Changes to a minibinder against a DUF5615 domain-containing protein

The target was a bacterial DUF5615 domain-containing protein, or possibly one domain of it. Its site combined a largely hydrophobic strand, open to backbone pairing, with neighbouring helices and loops.

Target sequence: MAGAPDAEVYQTALGKEAVLVTTDRGFGDVRSYPPSSHHGIIVLNVSPDPGQVRAVHRTLTMMLQTETSFAGTLFIVDGKKYRKRKQP

Starting binder, 63 residues: QGFVEFEVGPDRRIIFNFESHFRKTLSARRARRLARFMARLTIRAFARAAGLPARGIREKEPQ

Here is the predicted structure of the unmutated complex.
Amino acid sequence: MAGAPDAEVYQTALGKEAVLVTTDRGFGDVRSYPPSSHHGIIVLNVSPDPGQVRAVHRTLTMMLQTETSFAGTLFIVDGKKYRKRKQP
Amino acid sequence: QGFVEFEVGPDRRIIFNFESHFRKTLSARRARRLARFMARLTIRAFARAAGLPARGIREKEPQ
């Protein structure tokens, strides 16, 4: 089951002080994964096909040229744009 | 099923596991193939942003 164990993946990222990159939109739930508690989550909102993977990658590449810090921030990336959520 | 970990520069670690999510809608073989493709593009994106060649990033397997 994708996302199981979601808690294990998340705790691993926390323990390694790592940015978590995922295709599971469940990690975009700020109530479950408060930005203030992690070192960055990047949700790649992509349909499972190569064309969409390329489109999302183009957006991710642009985002990474603009954003220099991921701590305390949730990014939602799709084939056209990205959004970010920070604690207050 | 493990996750992929890599480092970009001295202090930035990136962790992902794309395959488990793709298995929701694809066969195991197709999910693995797409996850590898996505992993390569993701590593390349972070390497480009850090000014590193894509091959200069070490990949780690979870234990």

The binder's second strand paired with target V19 and V21, and its two helices covered the adjoining surface. All structures and effects on binding were computed, not measured. Each variant was made from the parent, meaning the best design up to that point.

1. M38F replaced a methionine in the binder's second helix that touched target T23, L44, V46 and V53. Carrying M38F, the binder was predicted to bind far worse than the parent. The ring reached target V56 but lost T23 and V46, and the helix lost contacts with target P50 and L60. The rigid ring may have fitted this pose less easily than methionine.

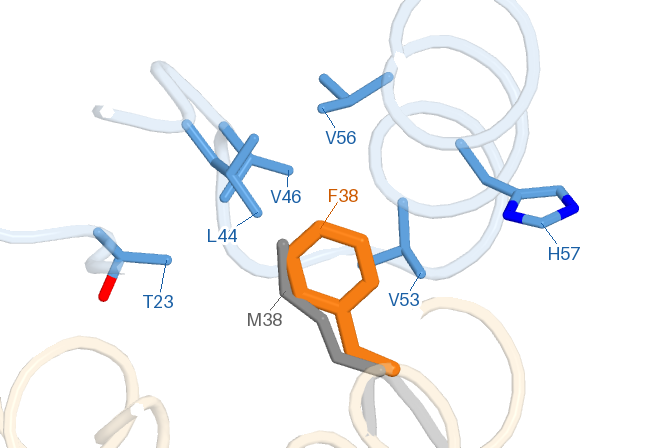
M38F beside target T23, L44, V46, V53 and V56, with the old side chain gray, the new one orange and target residues blue. Each close-up shows one of several predicted models, with close polar atoms joined by dashes; some don't hold up in repeat predictions, and the text doesn't count them.

2. Q1H changed the binder's first residue, which had no lasting contact with the target. The Q1H variant was predicted to keep about the same affinity and was not carried forward. Histidine found no stable partner either, consistent with a loose chain end.

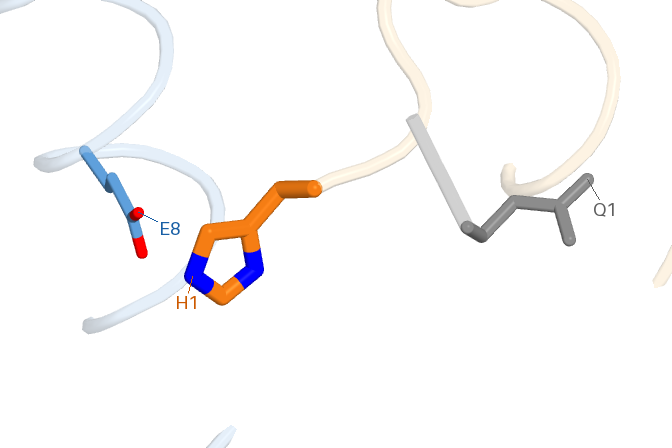
Q1H near target E8, with the old binder laid onto the new pose.

3. Q1H was paired with T42I, at a second-helix threonine that grazed target V21, L44, H57 and L60. The predicted effect on affinity was detrimental. Binder I42 settled against target L44 and L60, while binder H21 lost its hydrogen bond to the backbone of target T23. Since Q1H alone was neutral, T42I was the likelier cause.

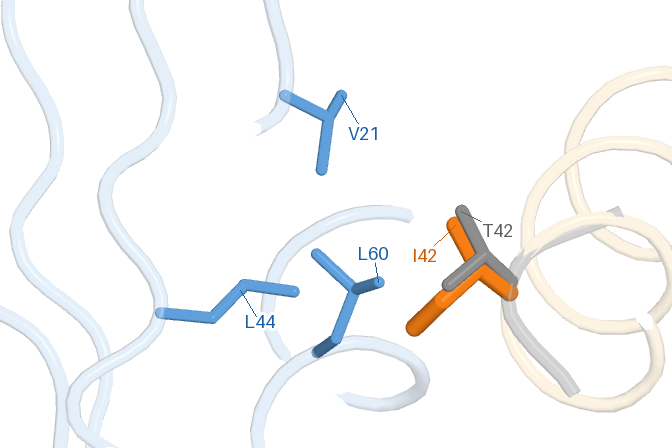
T42I beside target V21, L44 and L60.

4. I15V shortened a strand residue touching target T12, A13, K16 and A18, and F46W enlarged a second-helix residue touching target V21, L64 and F70. Carrying both, the binder was predicted to bind far worse. Valine kept the backbone pairing and met target L20 but lost T12, K16 and A18, while tryptophan added target V19 and I42. Either thinner strand packing or crowding by the larger ring could have been responsible.

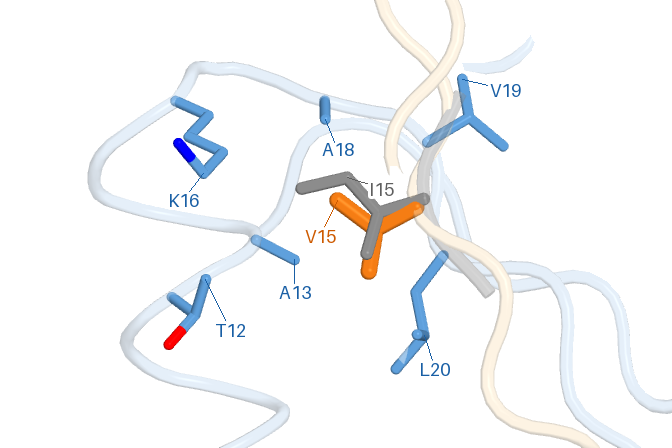
I15V beside target T12, A13, K16, A18 and L20.

5. E5D shortened the first-strand glutamate that formed a salt bridge with target K16, and F46P removed the ring lying against target V21, L64 and F70. This variant was predicted to lose much of its affinity. It could not be placed reliably on the target, so its contacts were unknown. Proline may have distorted the helix and left a cavity, though the two changes were not separated.

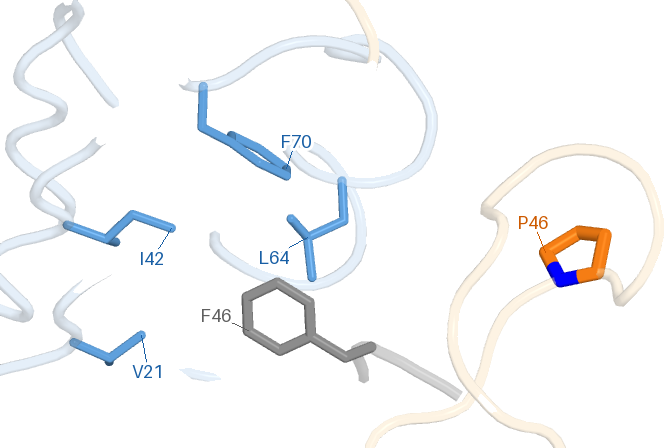
F46P near target V21, I42, L64 and F70, with the variant laid onto the earlier design's pose.

6. T42I alone replaced the threonine lightly touching target V21, L44, H57 and L60. The computed effect on affinity was detrimental. Isoleucine again met target L44 and L60. Binder H21 lost target D24 and traded its hydrogen bond to the backbone of target T23 for one to V46, suggesting that the added bulk nudged the helices in this parent.

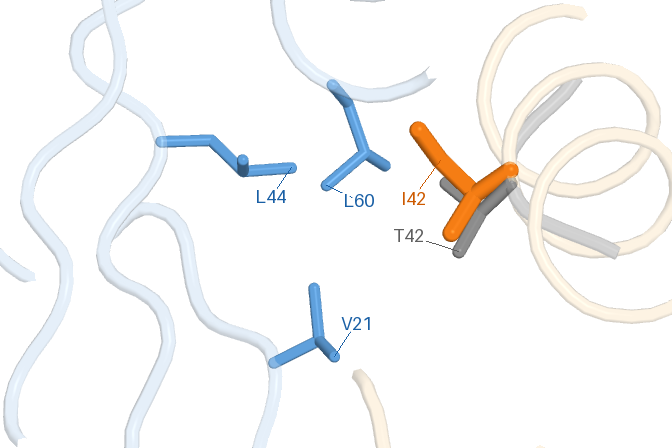
T42I beside target V21, L44 and L60.

7. I14R changed a strand residue resting on target V19, and T25S a first-helix residue brushing target P48. With both, the binder was expected to bind far worse than the parent. The pose moved, arginine only grazed target T12 and V19, and binder R12 lost target T68 and F70. Serine still brushed target P48, so a charge beside the hydrophobic strand was the more plausible, though unproven, cause.

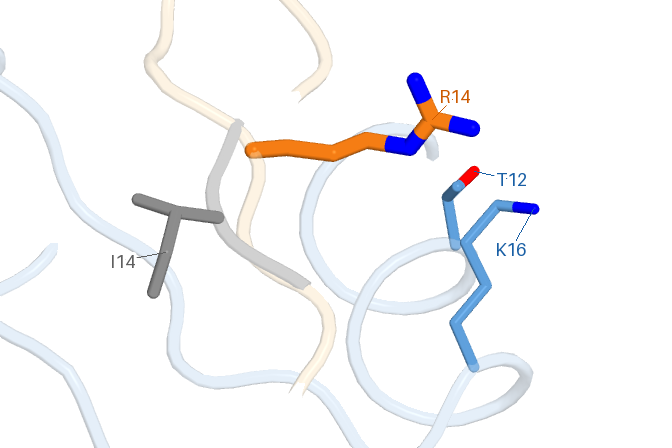
I14R near target T12 and K16, with the old binder laid onto the new pose.

8. Q1H and L52K changed two binder loop residues, neither in steady contact with the target. The variant was predicted to gain affinity and became the parent. Binder H1 grazed target D6, and binder K52 had no stable partner. Elsewhere, binder F16 reached target T23, and binder N17 gained contact with target V9 and a backbone hydrogen bond to V21. Q1H alone had been neutral, pointing to L52K or the combination, but direct contacts did not explain the gain.

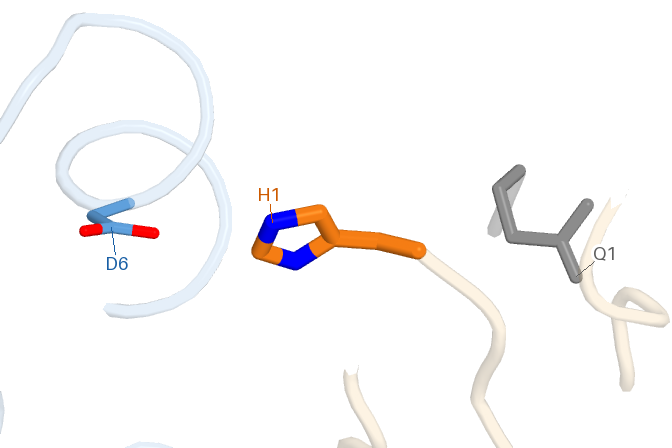
Q1H near target D6, with the old binder laid onto the new pose.

9. R13K and I14H changed neighbouring strand residues. Binder R13 touched target K16 and A18 and paired with V19, while binder I14 skimmed target A18, V19 and V21. The predicted effect on affinity was strongly detrimental. Both new residues only brushed target A18 and V19, and the backbone bond at position 13 disappeared, suggesting a loosened strand.

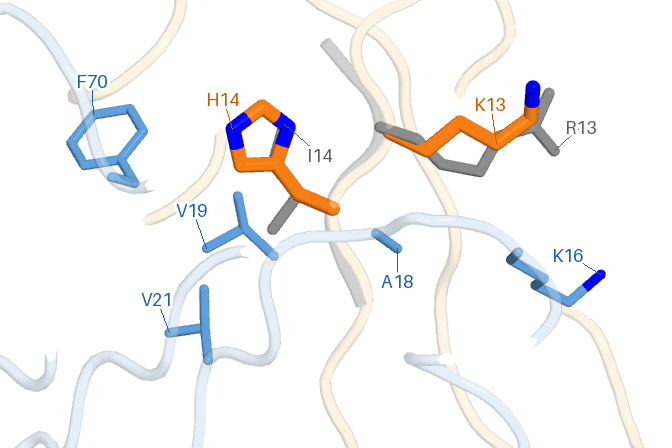
R13K and I14H beside target K16, A18, V19 and V21.

10. F16Y altered a strand residue touching target V21 and T23. N17G altered the following loop residue, which touched target V9 and hydrogen-bonded to V21, T22 and T23. Carrying both, the binder was predicted to bind worse. Each new residue kept only target V21. Glycine's flexibility and missing side chain may have loosened this segment, though tyrosine's hydroxyl could also have contributed.

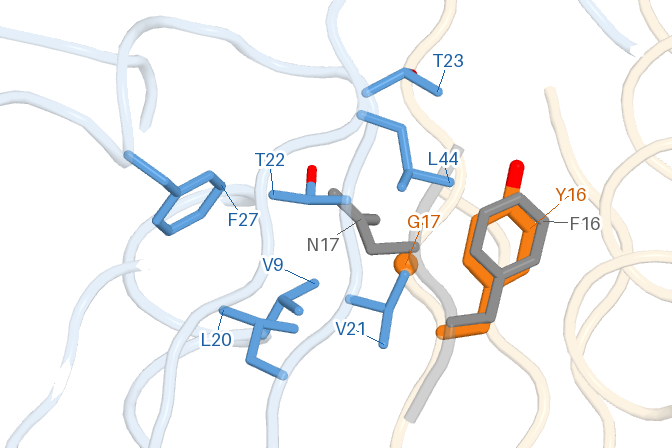
F16Y and N17G beside target V9, V21, T22 and T23.

11. R13F replaced the strand arginine that touched target A18, paired with V19 and sat close to the like-charged K16. The R13F variant gained predicted affinity and became the parent. Phenylalanine lay against target V19 and F70, and the pose shifted: binder R12 moved onto target K16 and A18, hydrogen-bonding to the K16 backbone, while binder I15 left target T12 and A13. The gain probably came from covering a hydrophobic patch with a ring and reseating the strand.

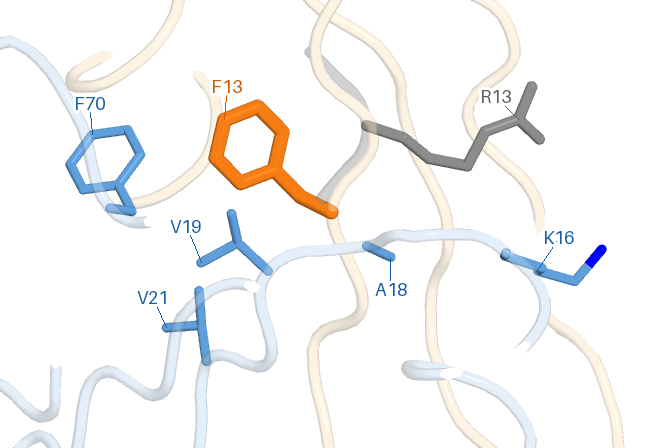
R13F beside target K16, A18, V19 and F70.

12. M38F and A39S changed the second helix, where methionine touched target T23, L44, V46, V53 and H57 and alanine had no regular partner. Little effect on affinity was expected, and the parent stayed. Serine made no steady contact. The ring met target L44, V53 and V56 and, unlike in variant 1, kept V46, perhaps fitting the shifted pose more easily.

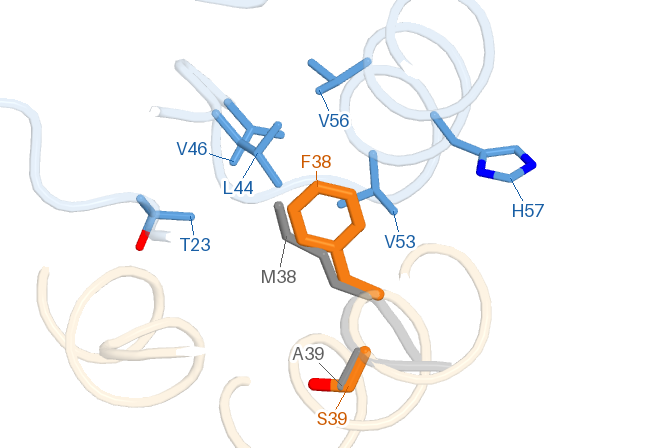
M38F and A39S with target L44, V46, V53 and V56.

13. T42S trimmed the threonine now hydrogen-bonded to target H57, and P62K changed a tail residue grazing target E8 and V9. Carrying both, the binder was predicted to bind like the parent, which was retained. Serine kept the bonds to target H57, and lysine only skimmed target E8 and T12. Threonine's methyl group appeared dispensable.

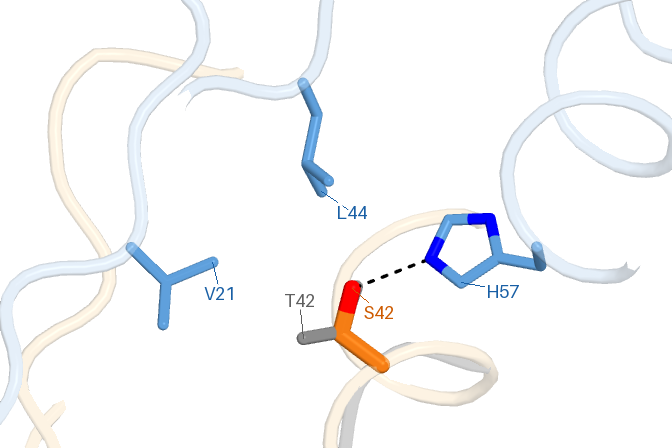
T42S beside target V21, L44 and H57.

14. F18L removed a first-helix ring touching target V21, T22, T23 and L44. The F18L variant was predicted to keep its affinity and was not adopted. Leucine retained only target T23, and the contacts did not explain why losing so much packing cost so little.

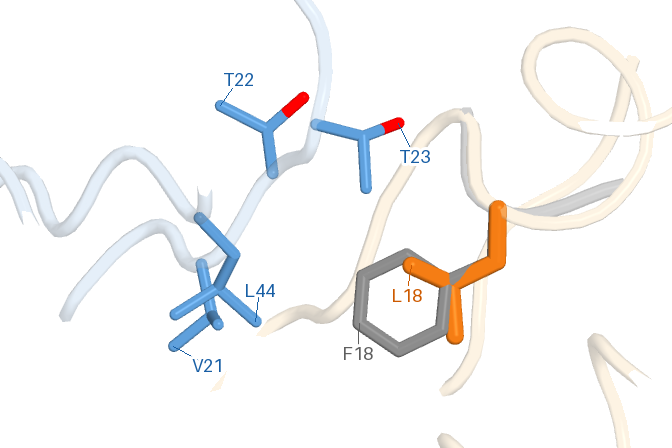
F18L beside target V21, T22, T23 and L44.

15. T42I replaced the current parent's threonine, which hydrogen-bonded to target H57. No clear effect on affinity was expected, and the parent stayed. Isoleucine exchanged those bonds for packing against target L44 and L60, while the backbone of binder L41 bonded to target H57. This pose seemed to accommodate bulk that had been unfavorable in variants 3 and 6.

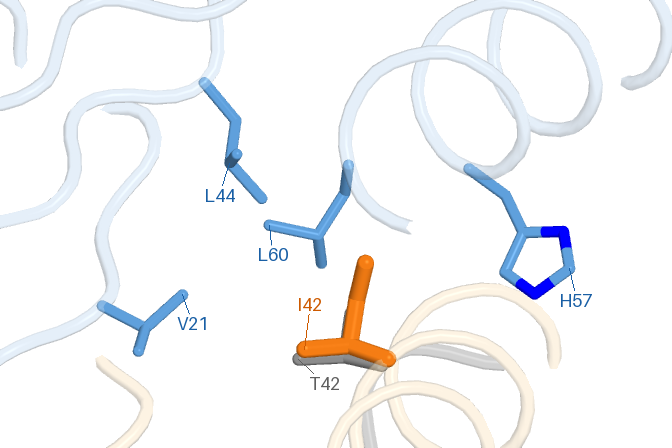
T42I beside target V21, L44, H57 and L60.

16. M38F alone replaced the methionine touching target T23, L44, V46, V53 and H57. Carrying it, the binder was predicted to bind like the parent, and the change was not kept. The ring sat as in variant 12, and binder T42 lost its bonds to target H57. The contrast with variant 1 suggested that tolerance for this ring depended on the rest of the binder.

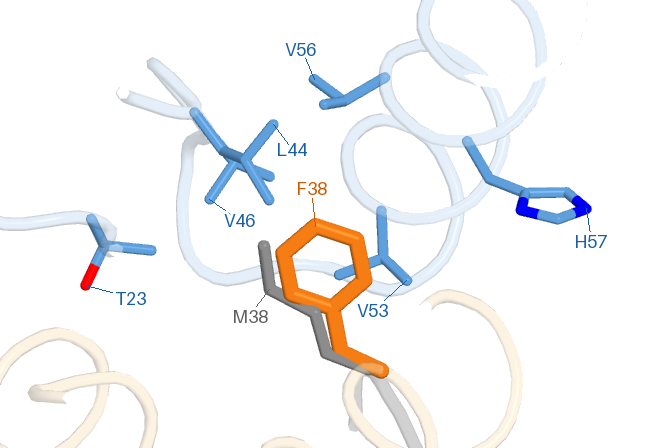
M38F beside target L44, V46, V53, V56 and H57.

17. E5K reversed the charge of the residue salt-bridged to target K16, and F46Y added a hydroxyl to the ring among target V21, I42, L64 and F70. The variant showed a large loss of predicted affinity. Lysine faced the like-charged target K16, and tyrosine traded target I42 for L60. Charge repulsion, a hydroxyl in a nonpolar pocket, or both probably accounted for the loss.

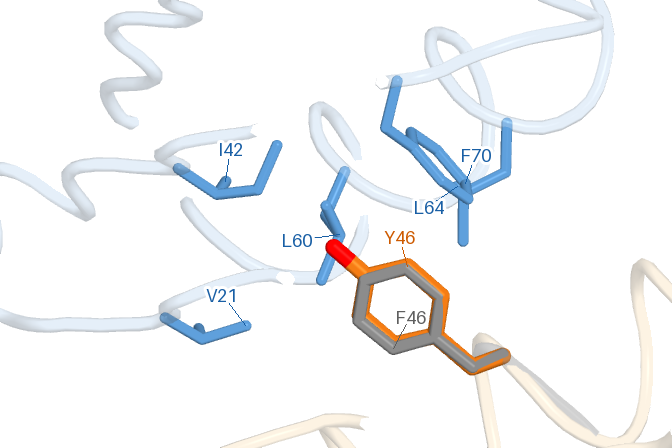
F46Y beside target V21, I42, L60, L64 and F70.

The best design was variant 11, carrying Q1H, R13F and L52K. It was predicted to bind far better than the start, with a confidently modelled interface.

Final sequence: HGFVEFEVGPDRFIIFNFESHFRKTLSARRARRLARFMARLTIRAFARAAGKPARGIREKEPQ

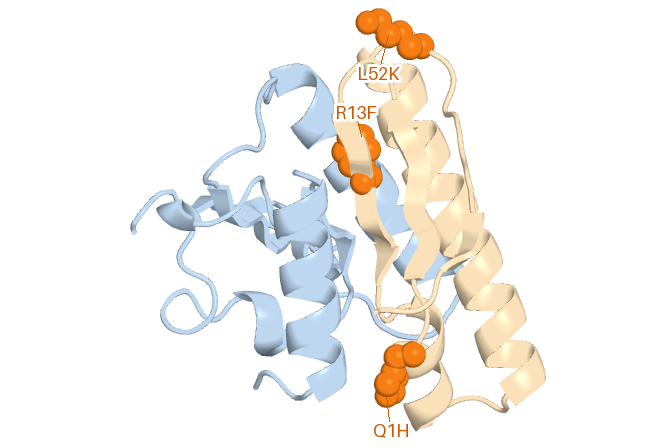
The final complex, with the target pale blue, the binder pale orange and side chains that differ from the start as orange spheres.

The predictions favored a binder strand paired with target V19 and V21, with nonpolar side chains alongside: binder F13 on target V19 and F70, binder I14 on target T12, A13, A18 and L20, and binder F16 on target V9 and F27. They also favored keeping binder N17 for hydrogen bonding to target T23, binder E5 opposite target K16, and binder F46 in the pocket formed by target V21, I42, L64 and F70.

In the final background, binder position 18 accepted leucine, 38 phenylalanine, and 42 serine or isoleucine, all without predicted gain. Methionine at 38 and threonine at 42 were the safer choices across parents. The changes to avoid, each seen only in combination, were charged or polar residues at 14, valine at 15, tyrosine at 16 with glycine at 17, and the replacements tried for binder E5 and F46.